# A nanobody against bacterial hemoglobin

Our target was hemoglobin from Pseudomonadota.

Target sequence: MSEGVYQRIGGAATIDRVVESFYAAMETLPQAKTIRAMHADNLDGVKKVLKKYLSEWTGGPALYSPERGAPRMRQRHMGFSIDNAARDAWMACMDAALDAHIADLQARAELRAAMKKLADWMRNAE

Starting nanobody: QVQLQESGGGLVQAGGSLRLSCAASGRPLSILYMGWYRQAPGKEREFVATINVLGATKYADSVKGRFTISRDNAKNTVYLQMNSLKPEDTAVYYCAAADGPSLSGLVSPKLFDYWGQGTQVTVSS

Every structure and outcome here reflects a computed view of the interface, and none was measured in a lab.

## The CDR loops

We begin with Y33R+L106G, in the binder's CDR1 and CDR3 (numbered sequentially along the chain), which appeared detrimental to predicted binding. Tyr33 had made no steady contact, while Leu106 had rested against the target's Ser65 and Ala70. The variant could not be placed with confidence. Losing the leucine may have mattered, but we cannot separate the two mutations. The starting design remained the parent sequence, the one on which the next variant was built.

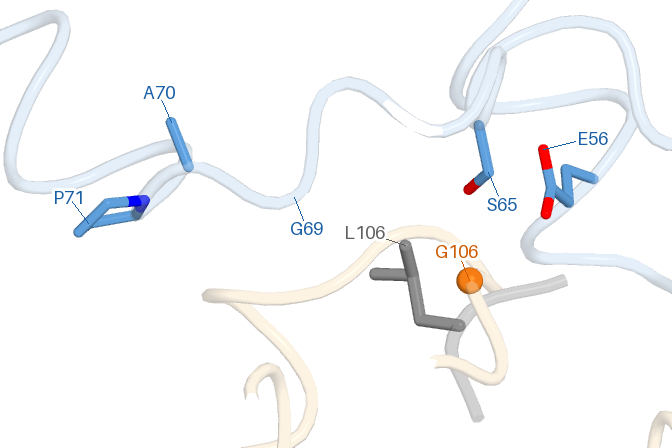
L106G near target Glu56, Ser65, Ala70 and Pro71, with the old side chain gray, the new residue orange and the target's residues blue. These views use one predicted model apiece and draw its polar contacts as dashes; the description keeps to bonds found in a majority of the models.

The binder bearing G100L, in CDR3, was predicted to stick to the target worse than the parent sequence. Gly100 had only grazed the target's Trp121, and with leucine no reliable pose emerged. Perhaps the loop needed glycine's flexibility or small size.

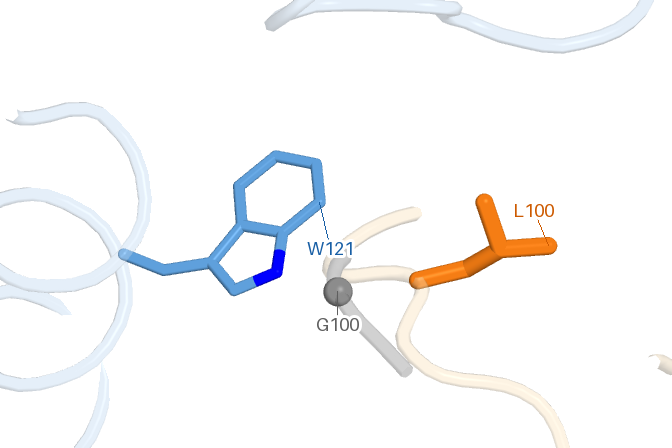
G100L beside target Trp121, with the variant laid onto the earlier design's pose.

Carrying L54Y+S102M, the modelled complex appeared less stable than that of the parent sequence. In CDR2, Leu54 had nestled among the target's Trp57, Thr58, Leu111 and Ala114, while Ser102 in CDR3 had just brushed Trp57. Both mutations added bulk, and either could explain why the pose became uncertain.

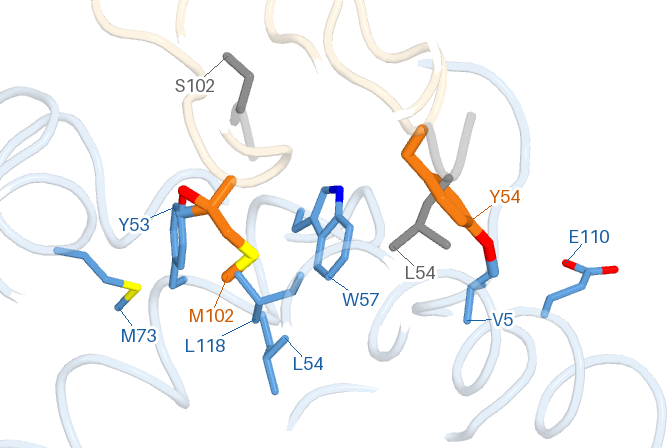
L54Y+S102M with target residues including Val5, Tyr53, Trp57, Met73 and Leu118.

L54S, on its own, appeared harmful to predicted binding. The leucine's contacts around target Trp57 and Leu111 gave way to an unsettled pose. Serine is short and polar, so it probably could not cover this largely hydrophobic patch.

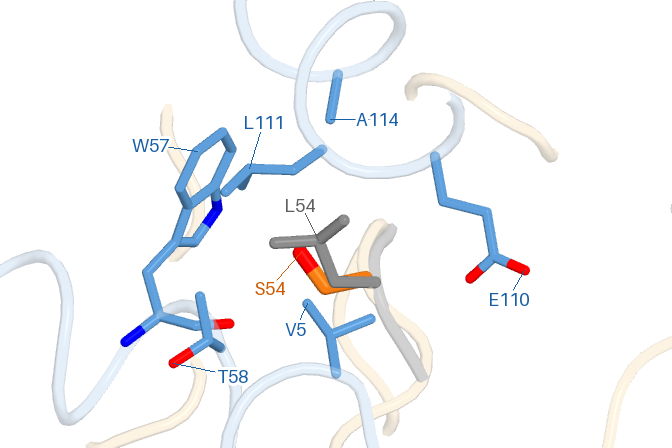
L54S laid onto the earlier design's pose, near target Trp57, Thr58, Leu111 and Ala114.

The binder bearing L106K was expected to hold the target less well than the parent sequence. Where leucine had lain against target Ser65 and Ala70, lysine gave no dependable arrangement. That suggests this surface suited a nonpolar side chain better than a long, charged one.

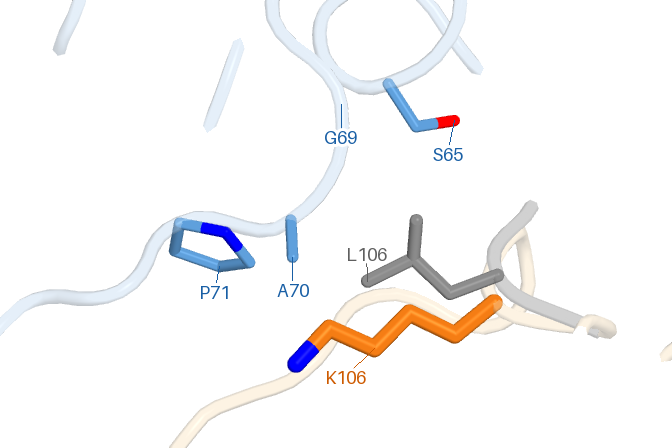
L106K laid onto the earlier design's pose, near target Ser65, Gly69, Ala70 and Pro71.

## The middle of CDR3 and its neighboring loops

Carrying S102G, the modelled complex appeared far more stable than that of the parent sequence. The contacts do not tell us why: position 102 only skimmed target Trp57 before and after, and the binder's Pro101 actually lost its packing against target Trp121. Glycine can adopt backbone angles that other residues resist, so it may have eased a turn in CDR3. S102G was carried forward.

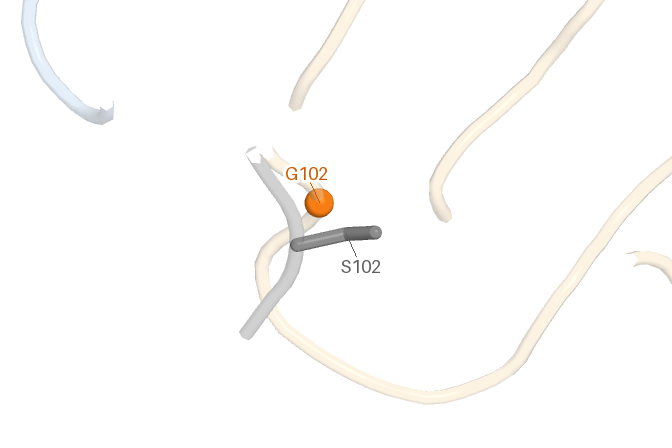
S102G, with no target residue close enough to be drawn.

Next door, L103V appeared detrimental to computed binding. Leu103 had reached the target's Tyr53, Glu56, Trp57, Tyr64 and Pro71, whereas valine kept only Tyr53 and Glu56. Valine is also hydrophobic, but it is a carbon shorter and probably left this aromatic pocket partly empty.

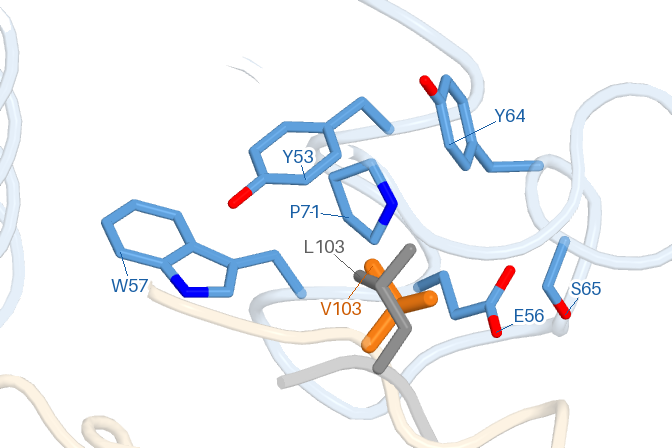
L103V among target Tyr53, Glu56, Trp57, Tyr64 and Pro71.

The binder bearing S30D+G55S was predicted to stick better than the parent sequence. In CDR1, Ser30 had hydrogen-bonded to target Lys117 and leaned against it; aspartate kept the packing and formed a salt bridge. Position 55, in CDR2, made no steady contact either way. Meanwhile, the binder's Pro101 regained target Trp121 and let go of Trp57. The charge pair is a tempting explanation, although this variant did not isolate it. Both mutations joined the parent sequence.

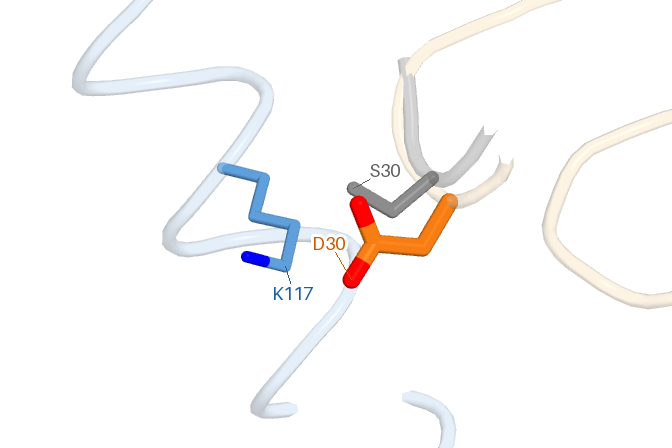
S30D beside target Lys117.

Carrying L103V on this new background, the modelled complex appeared less stable than that of the parent sequence. Valine now retained target Trp57 along with Tyr53 and Glu56, but still missed Tyr64 and Pro71, and the binder's Pro101 slipped off Tyr53. Reach again seemed to be the problem.

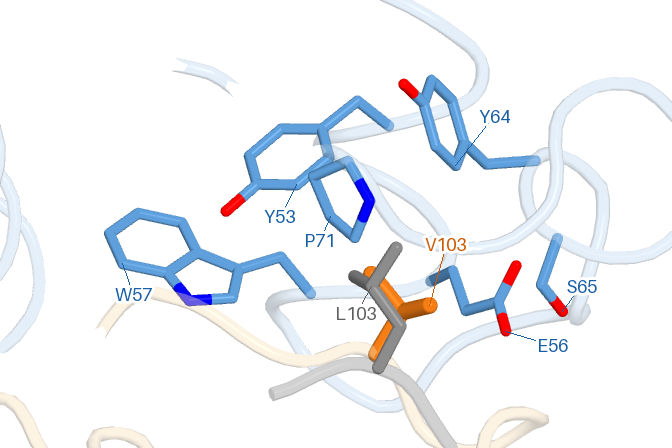
L103V with target Tyr53, Glu56, Trp57, Tyr64, Ser65 and Pro71.

## CDR2, CDR1 and the target helices

L54Q appeared strongly detrimental to predicted binding. In the parent sequence, Leu54 touched target Val5 as well as Trp57, Thr58, Leu111 and Ala114; with glutamine, the binder found no convincing placement. Glutamine is close to leucine in size, so the likely difficulty was burying a polar amide among greasy neighbors.

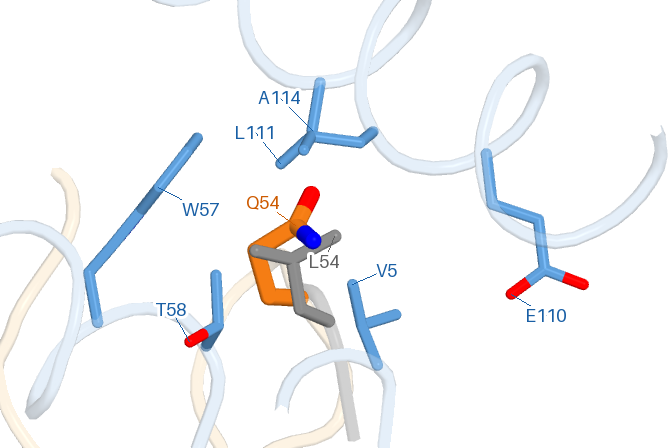
L54Q near target Val5, Trp57, Thr58, Leu111 and Ala114.

The binder bearing L54I+G100F was predicted to grip the target far worse than the parent sequence. Isoleucine kept most of leucine's partners but lost target Thr58. Phenylalanine settled against target Pro71 and Trp121, where glycine had hardly made contact, and the binder's Pro101 lost target Tyr53. Notice that new contacts did not guarantee a better design. Altered branching at 54, a stiffer backbone at 100, or both could have been responsible.

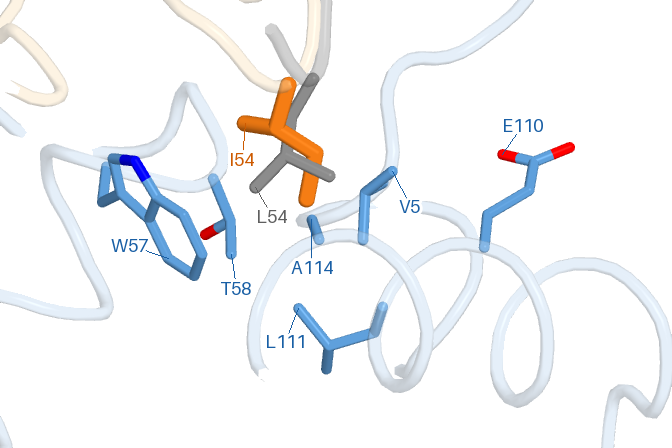
L54I among target Val5, Trp57, Thr58, Leu111 and Ala114.

Carrying D30Q, the computed complex looked less stable than that of the parent sequence. Glutamine still lay against target Lys117 but, being neutral, could not form the salt bridge. Because this mutation came alone, it gives us firmer grounds to think the negative charge mattered. Asp30 stayed.

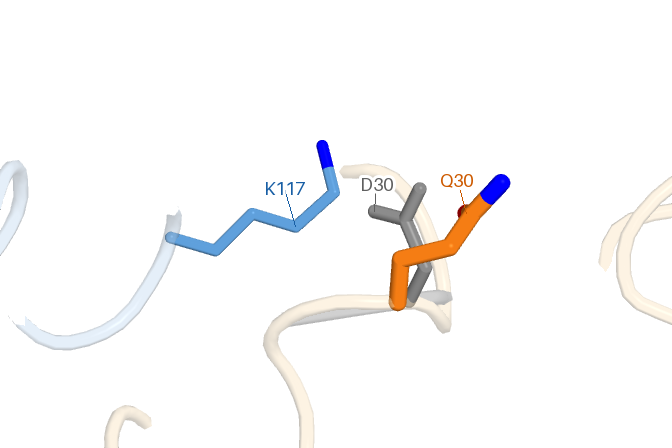
D30Q beside target Lys117.

## Along CDR3 and across to CDR2

A98L, near the base of CDR3, appeared beneficial to predicted binding. Neither alanine nor leucine touched the target steadily. Elsewhere, the binder's Asp99 gained a hydrogen bond to target Trp121, its Pro101 lost target Tyr53, and its Arg27 came close to target Arg74, a potentially repulsive pairing. The benefit was presumably indirect, perhaps from the larger side chain bracing the loop. A98L was carried forward.

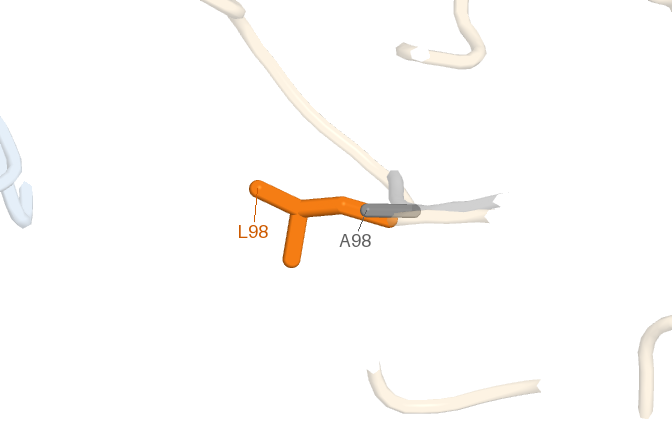
A98L, with no target residue near enough to be drawn.

With Leu98 in place, the binder bearing L103V was predicted to stick worse than the parent sequence. Once more, valine held target Tyr53, Glu56 and Trp57 but fell short of Tyr64 and Pro71. The binder's Pro101 picked up target Met73, while its Leu106 lost target Ser65. The preference for leucine had thus survived changes elsewhere in the binder.

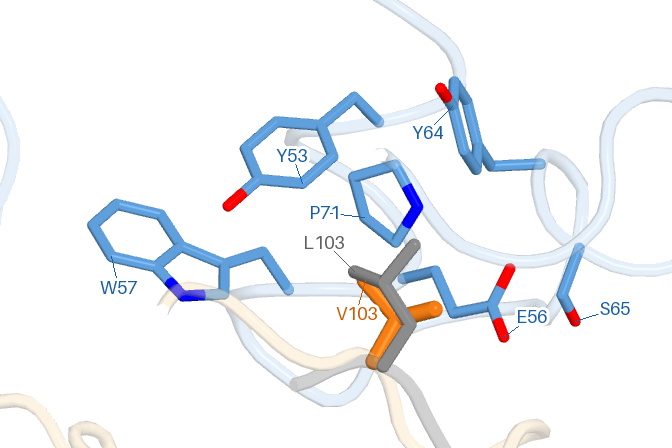
L103V near target Tyr53, Glu56, Trp57, Tyr64 and Pro71.

Carrying G102N, the modelled complex appeared far less stable than that of the parent sequence. Glycine had scarcely touched target Trp57, yet asparagine left no trustworthy pose. Since glycine had also outperformed serine, this position probably mattered for the shape of the loop or the room around it.

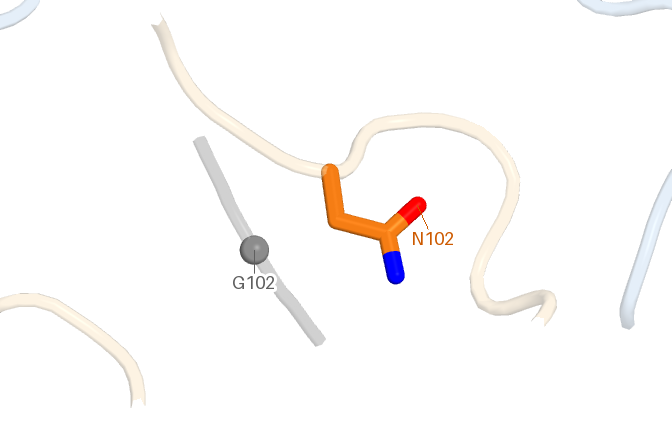
G102N, with no target residue within drawing distance.

Back in CDR2, L54F appeared unfavorable for predicted binding. Phenylalanine met the same target residues as leucine, namely Val5, Trp57, Thr58, Leu111 and Ala114, so the contacts alone do not explain the result. A broad, rigid ring may simply have fitted less comfortably.

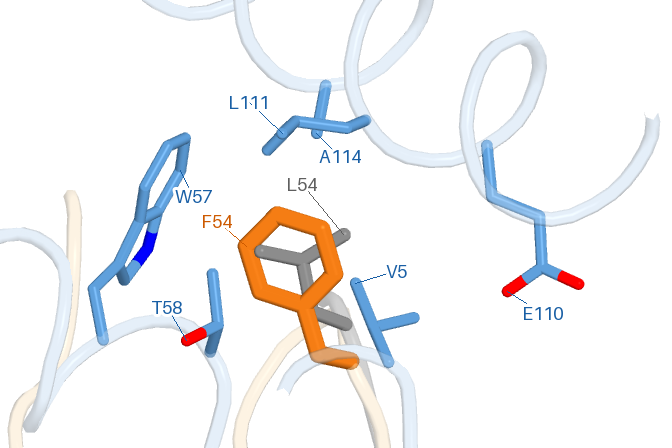
L54F among target Val5, Trp57, Thr58, Leu111 and Ala114.

## The whole interface

The best design overall carried S30D+G55S+A98L+S102G. It was predicted to bind far better than the starting nanobody, although confidence in its modelled interface was only moderate.

Final sequence: QVQLQESGGGLVQAGGSLRLSCAASGRPLDILYMGWYRQAPGKEREFVATINVLSATKYADSVKGRFTISRDNAKNTVYLQMNSLKPEDTAVYYCAALDGPGLSGLVSPKLFDYWGQGTQVTVSS

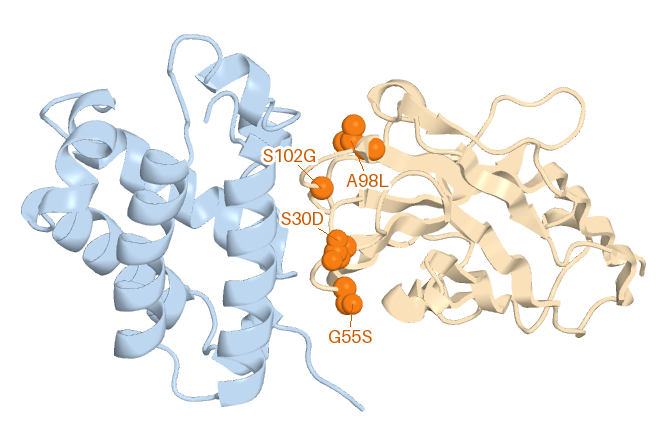
The whole final complex, with the target pale blue, the binder pale orange and the side chains that differ from the start as orange spheres.

So what did this target want from a binder? The predictions favored leucine at binder position 54, on the patch around target Trp57 and Leu111, and at 103, where it reached target Tyr64 and Pro71. They also favored keeping Leu106 against target Ser65 and Ala70, and placing a negative charge at 30, opposite target Lys117.

Around these sat contacts that no mutation tested directly. The binder's Ile31, Val53 and Pro101 supplied nonpolar packing, while its Asn52, Asp99 and Gly105 hydrogen-bonded to target Trp57, Trp121 and Glu56, respectively. Within CDR3, the predictions favored glycine at 102, leucine at 98 and keeping glycine at 100, probably for the sake of loop shape.

They argued against polar or aromatic replacements at 54, a shorter side chain at 103, lysine at 106, loss of the charge at 30, and added bulk at 100 or 102.